Student: The target is a WYL domain-containing protein from Segatella copri: MNTIFIIFISVFTTFSSKNEQLIRENKDGSCIFQISLVINFELYSVLMSYGPGVRVISPRCAVSYMKDKTKEMADIYEEPFHFEEGDN

The starting design is a 92-residue minibinder: SSEELRRMAELIRALAREVGFEAALRRLERIERGEGVDEKVERRRRAREREGAPTERYRVAIEAEAGSLARRIYLMLMLFEIATIQQALEAN

Here is the predicted structure of the unmutated complex.
Amino acid sequence: MNTIFIIFISVFTTFSSKNEQLIRENKDGSCIFQISLVINFELYSVLMSYGPGVRVISPRCAVSYMKDKTKEMADIYEEPFHFEEGDN
Amino acid sequence: SSEELRRMAELIRALAREVGFEAALRRLERIERGEGVDEKVERRRRAREREGAPTERYRVAIEAEAGSLARRIYLMLMLFEIATIQQALEAN
């Protein structure tokens, strides 16, 4: 348990110091990390696959995309799907 | 950089070995060997040509909620794969 936790912290600490990225572990066990990437749909696909298990903090364009897209997803489930009569 | 990616891969490998997470080790090996990368690089190249996709890099900050270590390892692996694909695109 402690060994696994120490290794995990070492990975994020190494990543942070190398790239001057902010990585920290909060008291509740959540963590914040930063990575330099070109933002594209592949990144968004990864983030969406984690559902509410991840939250984009920055940059603003990525936060806005996730906000807008998750709202769109929620909206399509407000009504049950209805098949049209006569479709076979 | 490739040195940064190599060091990250070494740390992920050490972590996965310590926890006996064989699936993570196999995924990392496939990424390092480039399996499927060429297909993903070509798909991304076509998308860039269609959309004029951005090439500017951003510092993306992400909060991962408390959860199993396995989920965090998979997150790191998925981000590492993205970085590997982007590096391959820059090389071409």
């Amino acid at each position: 348990m402690n060994t696994i936790f120490i290794i995990f912290i070492s990975v994020f600490t190494t990543f942070s110091s190398k790239n001057e990225q902010l990585i920290r572990e909060n008291k509740d066990g959540s963590c914040i990390f930063q990575i330099s990437l070109v933002i594209n749909f592949e990144l968004y696909s990864v983030l969406m696959s984690y559902g509410p298990g991840v939250r984009v903090i920055s940059p603003r364009c990525a936060v806005s995309y996730m906000k807008d897209k998750t709202k769109e997803m929620a909206d399509i489930y407000e009504e049950p799907f209805h098949f049209e009569e006569g479709d076979n | 950089s490739s040195e940064e990616l190599r060091r990250m891969a070494e740390l992920i490998r050490a972590l996965a070995r310590e926890v006996g997470f064989e699936a993570a080790l196999r995924r990392l090996e496939r990424i390092e060997r480039g399996e499927g990368v060429d297909e993903k690089v070509e798909r991304r190249r076509r998308a860039r040509e269609r959309e004029g996709a951005p090439t500017e890099r951003y510092r993306v900050a992400i909060e991962a909620e408390a959860g199993s270590l396995a989920r965090r390892i998979y997150l790191m692996l998925m981000l590492f794969e993205i970085a590997t694909i982007q590096q391959a695109l820059e090389a071409n």

How does it sit?

Tutor: The binder's strand, Tyr58 to Ala64, makes backbone hydrogen bonds with target Cys31 to Leu37 on one side and Arg55 to Ser58 on the other. Its fourth helix lies against target Phe33, Val46 and Tyr50, and its first meets the target's N-terminal stretch. Every structure and outcome here is computed, with effects coming from comparisons of predicted interfaces rather than from experiments.

Student: What does R44Q+A47R do to the binder?

Tutor: It is computed to be favorable and becomes the running best. Ala47 has no steady contact, whereas Arg47 forms a salt bridge with target Glu42. Gln44, like the arginine before it, only grazes the target. The charge pair may explain the gain, though neither change is tested alone.

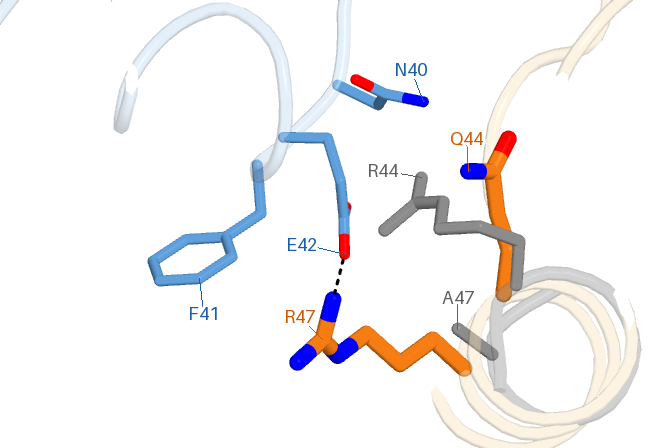
R44Q+A47R near target Asn40, Phe41 and Glu42, with old side chains gray, new ones orange and target residues blue. Throughout, dashed lines are the polar contacts of just the one model drawn; the text counts only contacts that most of the models share.

Student: And L75A+Q86H?

Tutor: That variant is computed to be strongly unfavorable, with no reliable binding mode. In the running best, Leu75 rests on target Phe33 and Tyr50, and Gln86 hydrogen-bonds to the backbone of target Val38. Alanine probably leaves a hollow between the rings, and histidine may miss that bond.

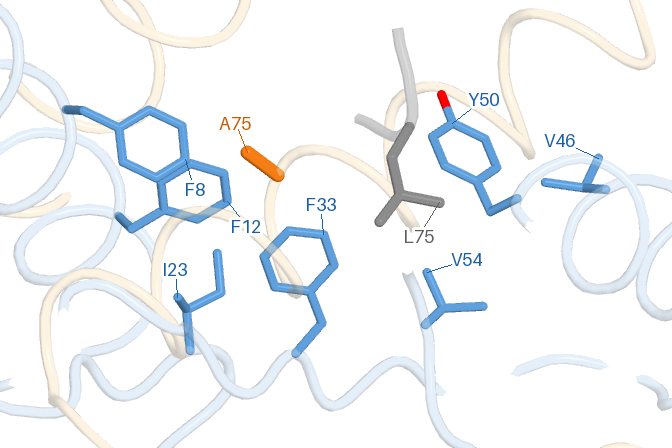
L75A laid onto the earlier pose, near target Phe33, Val46 and Tyr50.

Student: What about E18V+V60R+I62F?

Tutor: The computed effect is very unfavorable, and the binder cannot be placed with confidence. Glu18 is peripheral, but Val60 contacts target Ile39, Leu43 and Pro59, and Ile62 contacts target Leu47 and Val54. A charge and a large ring plausibly fit poorly in these nonpolar spaces.

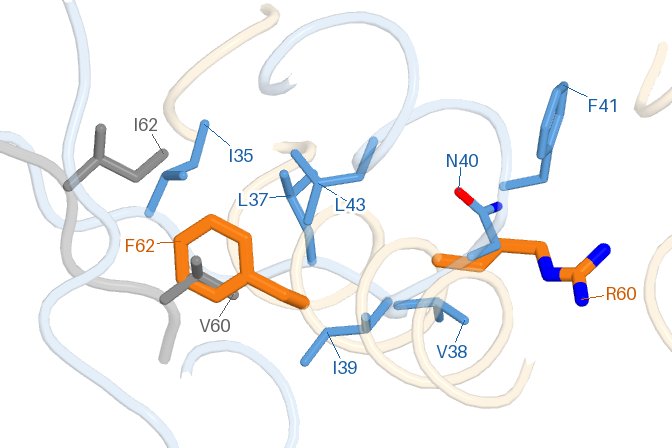
V60R+I62F laid onto the earlier pose, near target Ile35, Ile39 and Leu43.

Student: How does M8Y+L15W fare?

Tutor: It is computed to be unfavorable. Position 8 trades target Phe15 for Ile7, Ser10 and Val11, while position 15 trades target Ile7 and Phe8 for Ile4. Binder Ile82 also loses target Leu37 and Val46, so the larger rings may disturb packing farther away.

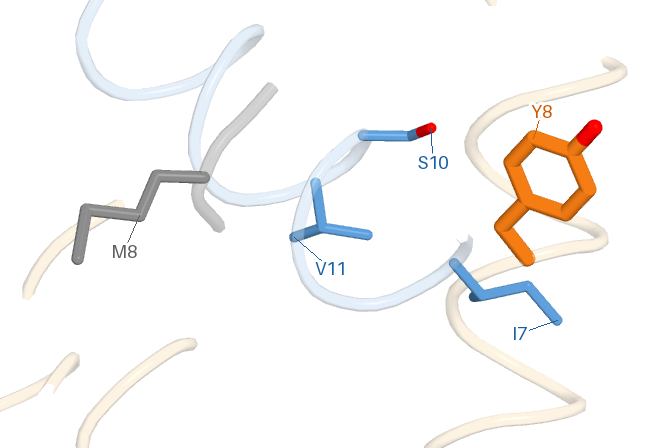
M8Y beside target Ile7, Ser10 and Val11, with the old binder laid onto the new pose.

Student: And A61L+R71E?

Tutor: This pair is computed to be favorable and joins the running best. Leu61 keeps alanine's backbone bonds and its contact with target Ile57, and also reaches target Gln34. Glu71 gives up arginine's packing and backbone bond with target Tyr50. Better coverage of the target's sheet may outweigh that loss, but the two changes are not separated.

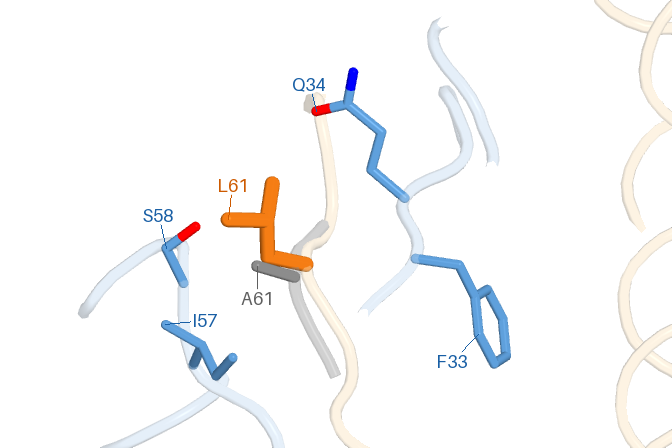
A61L beside target Gln34, Ile57 and Ser58.

Student: What does R59P do?

Tutor: The change is computed to be unfavorable. Arg59 hydrogen-bonds to target Gln34; proline only leans against it, and the pose shifts. Proline also lacks a backbone NH and restricts backbone angles, which probably suits this strand poorly.

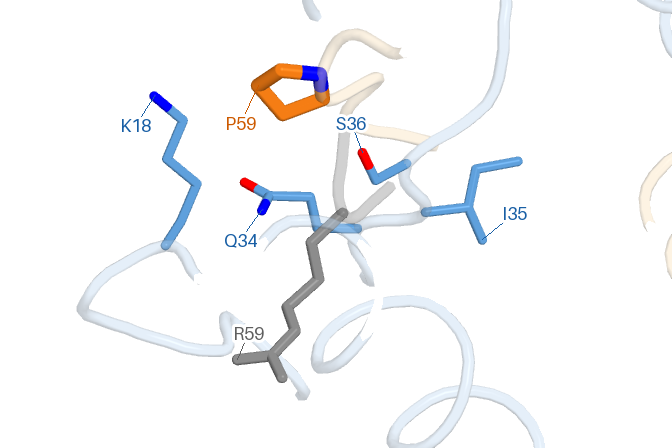
R59P near target Gln34, Ile35 and Ser36, with the old binder laid onto the new pose.

Student: What about R48K+L75R+A83T?

Tutor: Together they are computed to be highly unfavorable, leaving no trustworthy pose. Arg48 only brushes target Val38, Ala83 touches target Ile35, and Leu75 nestles among target Phe33, Tyr50 and Val54. As with alanine there, losing leucine's nonpolar fit is a likely cause, though an unproven one.

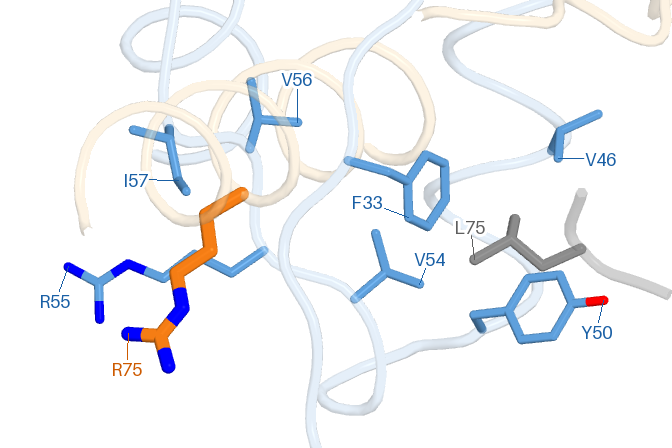
L75R laid onto the earlier pose, near target Phe33, Tyr50 and Val54.

Student: And V60F+E65Y+M78F?

Tutor: A strongly unfavorable effect is computed, and the placement becomes uncertain. Val60 lies against target Ile39 and Pro59, Glu65 against target Gly53, and Met78 against target Val46 and Tyr50. Aromatic rings may crowd these sites. At position 60, both phenylalanine and arginine are much larger than valine.

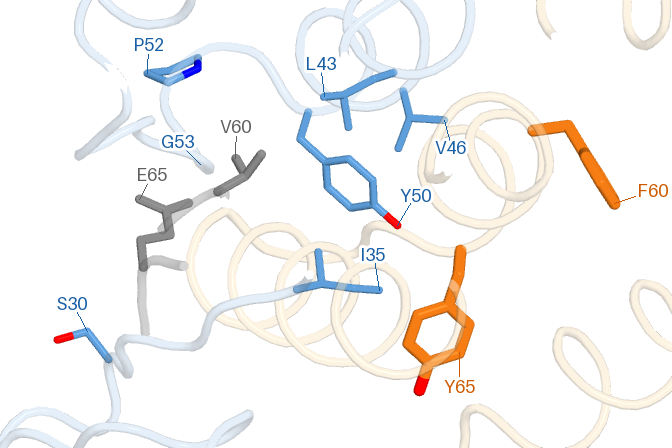
V60F+E65Y laid onto the earlier pose, near target Ile35, Leu43 and Gly53.

Student: How does R57T compare?

Tutor: It is computed to be about neutral, so the running best stands. Threonine keeps the contact with target Leu37 but drops arginine's hydrogen bond to the backbone of target Ser36, suggesting that this bond contributes little.

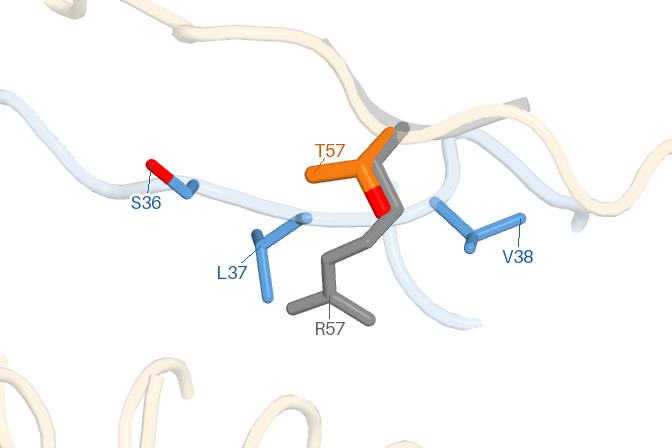
R57T beside target Ser36, Leu37 and Val38.

Student: What about L69P?

Tutor: That change is computed to be favorable and is carried forward. Leu69 touches target Phe8, while Pro69 has no steady partner. Binder Met8 gains target Phe33, but the salt bridge from binder Arg47 to target Glu42 disappears. The contacts don't clearly explain the gain; proline may simply suit this place near the start of a helix.

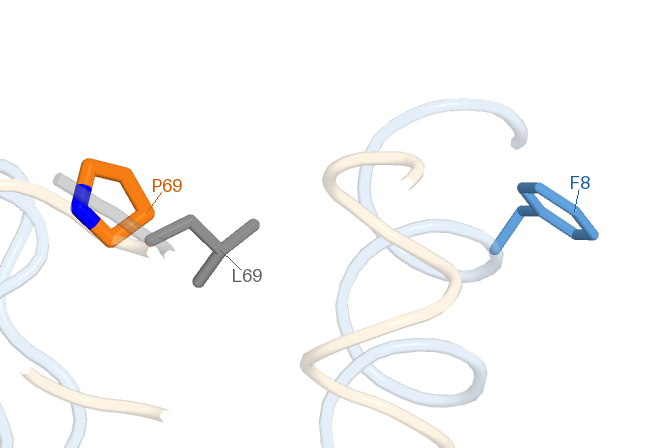
L69P near target Phe8.

Student: And I62V+M76Y?

Tutor: The pair is computed to be unfavorable. Val62 keeps its backbone bond with target Phe33, but its packing moves from that ring to target Leu47 and Val54. Tyr76 touches Phe33 as methionine does. Valine may fill the space less well, or tyrosine's bulk may be the cost.

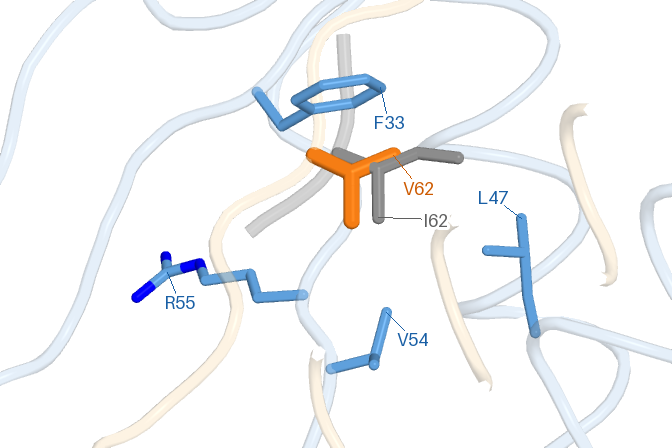
I62V among target Phe33, Leu47 and Val54.

Student: What does A64G do?

Tutor: It is computed to be very unfavorable. The backbone bond with target Cys31 survives, and binder Arg59 loses its hydrogen bond to target Gln34, which hardly explains so large a drop. Glycine's flexibility may loosen the end of the strand.

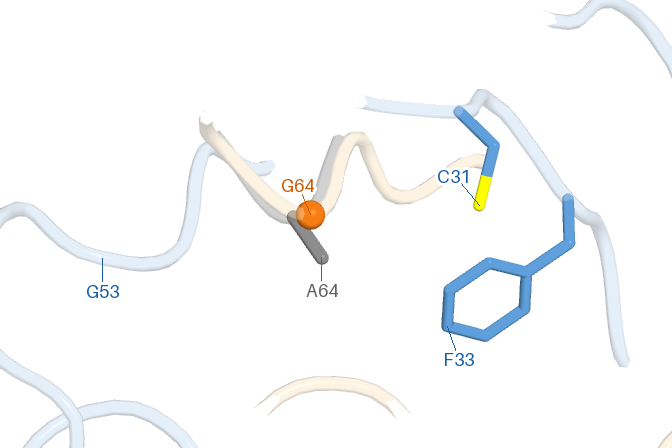
A64G beside target Cys31, Phe33 and Gly53.

Student: What about E56R+I62V+F80Y?

Tutor: This variant is computed to be unfavorable. Positions 56 and 80 have little contact before or after. Val62 again trades packing on target Phe33 for Leu47 and Val54, and binder Met8 loses Phe33 too. The repeat suggests that isoleucine fits better, although valine is never tested alone.

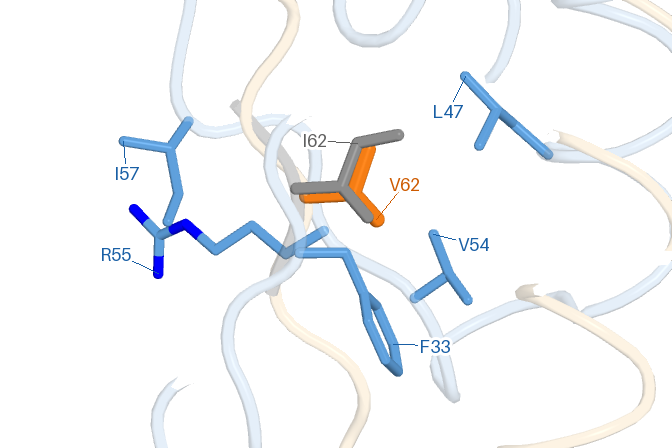
I62V near target Phe33, Leu47 and Val54.

Student: And L61E+I62Q+E65D?

Tutor: The computed outcome is strongly unfavorable, without a dependable pose. Leu61 covers target Ile23, Gln34 and Ile57, Ile62 meets target Phe33, and Glu65 pairs its backbone with target Gly53. Polar replacements for leucine and isoleucine probably pay to shed water while restoring little packing.

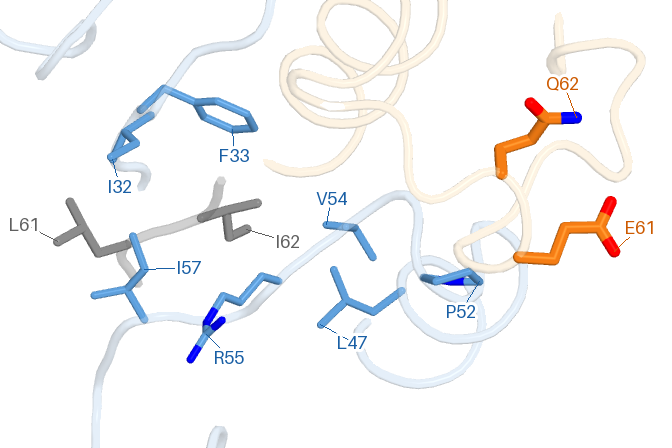
L61E+I62Q laid onto the earlier pose, near target Phe33, Val54 and Ile57.

Student: How does Q44R+R72N+I82L fare?

Tutor: It is computed to be highly unfavorable. Arg44 gains a salt bridge with target Glu42, but the shorter Asn72 loses arginine's packing and hydrogen bond at target Gly29. Leu82 contacts target Leu43 in place of Val46, and the binder's first helix changes partners. Evidently a new charge pair does not guarantee a better predicted interface.

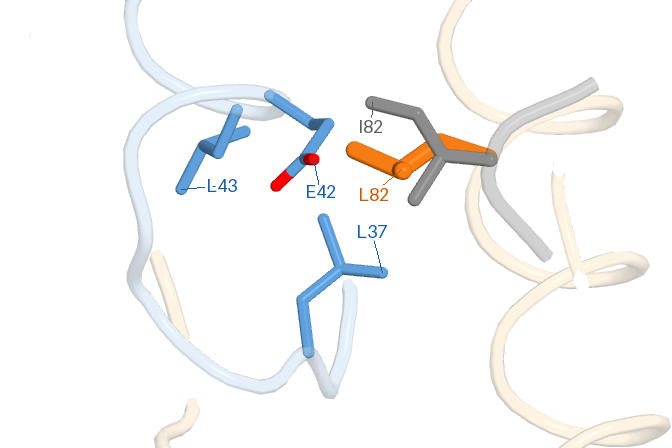
I82L beside target Leu37, Glu42 and Leu43, with the old binder laid onto the new pose.

Student: And Q44R+E71R+I82E?

Tutor: These changes are computed to be very unfavorable, and no convincing pose emerges. Both arginines restore starting residues at positions that now only skim the target, so suspicion falls on Glu82. It replaces an isoleucine lying against target Leu37, Val46 and Glu42, putting a negative charge beside nonpolar groups and another acid.

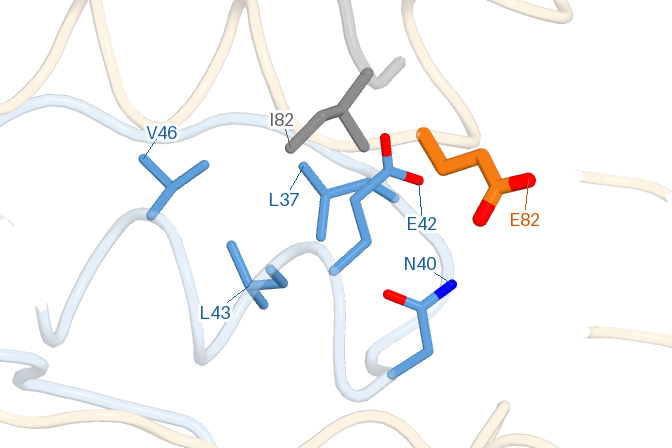
I82E laid onto the earlier pose, near target Leu37, Glu42 and Val46.

Student: What about R57F+E63F+F80L?

Tutor: The combination is computed to be favorable and becomes the running best. Phe57 gives up the hydrogen bond to target Ser36 but spreads over Ser36, Leu37 and Val38. Phe63 keeps glutamate's backbone bond and its contacts with target Ile32 and Ile57, and adds packing on Ser30 and Arg55. Leu80, like phenylalanine, only grazes target Ile35. Broader coverage by the new rings is a plausible reason, though no change is isolated.

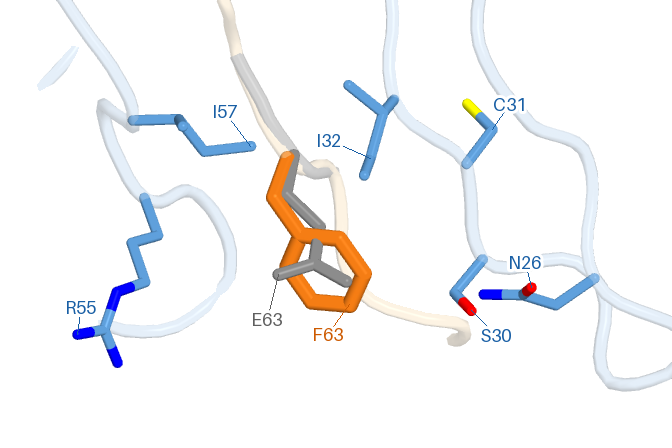
E63F beside target Ser30, Ile32, Arg55 and Ile57.

Student: Which design is best overall?

Tutor: The one carrying R44Q+A47R+R57F+A61L+E63F+L69P+R71E+F80L: SSEELRRMAELIRALAREVGFEAALRRLERIERGEGVDEKVERQRRRREREGAPTEFYRVLIFAEAGSPAERIYLMLMLLEIATIQQALEAN

Its predicted interface is confident and far better than the starting one. The binder's first helix now lies against target Glu20, Gln21 and Leu22, and binder Glu71 makes a backbone bond with target Tyr50.

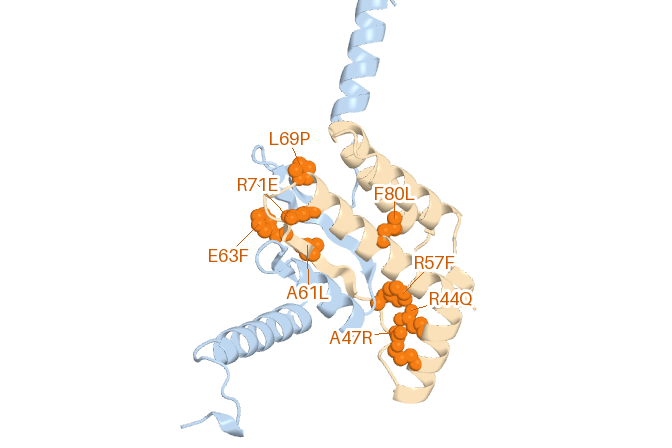
The final complex, with the target pale blue, the binder pale orange and side chains that differ from the start as orange spheres.

Student: So what does this target want from a binder?

Tutor: The predictions favor a strand, binder positions 58 to 64, paired through its backbone with target strands on both sides. They favor compact, branched nonpolar side chains at Val60 and Ile62, alanine over glycine at 64, and Arg59 reaching target Gln34. Larger nonpolar groups appear welcome at 57, by target Leu37, and at 61 and 63, over target Ile57.

On the fourth helix, they favor keeping Leu75 against target Phe33 and Tyr50, Ile82 against target Leu37, and Arg72 at target Gly29, while position 69 accepts proline. They disfavor proline at 59 and glycine at 64. With less certainty, since those changes come in groups, they also disfavor extra bulk at 60 or 62, large rings at 8 and 15, and polar or charged side chains at 61, 62, 75 or 82.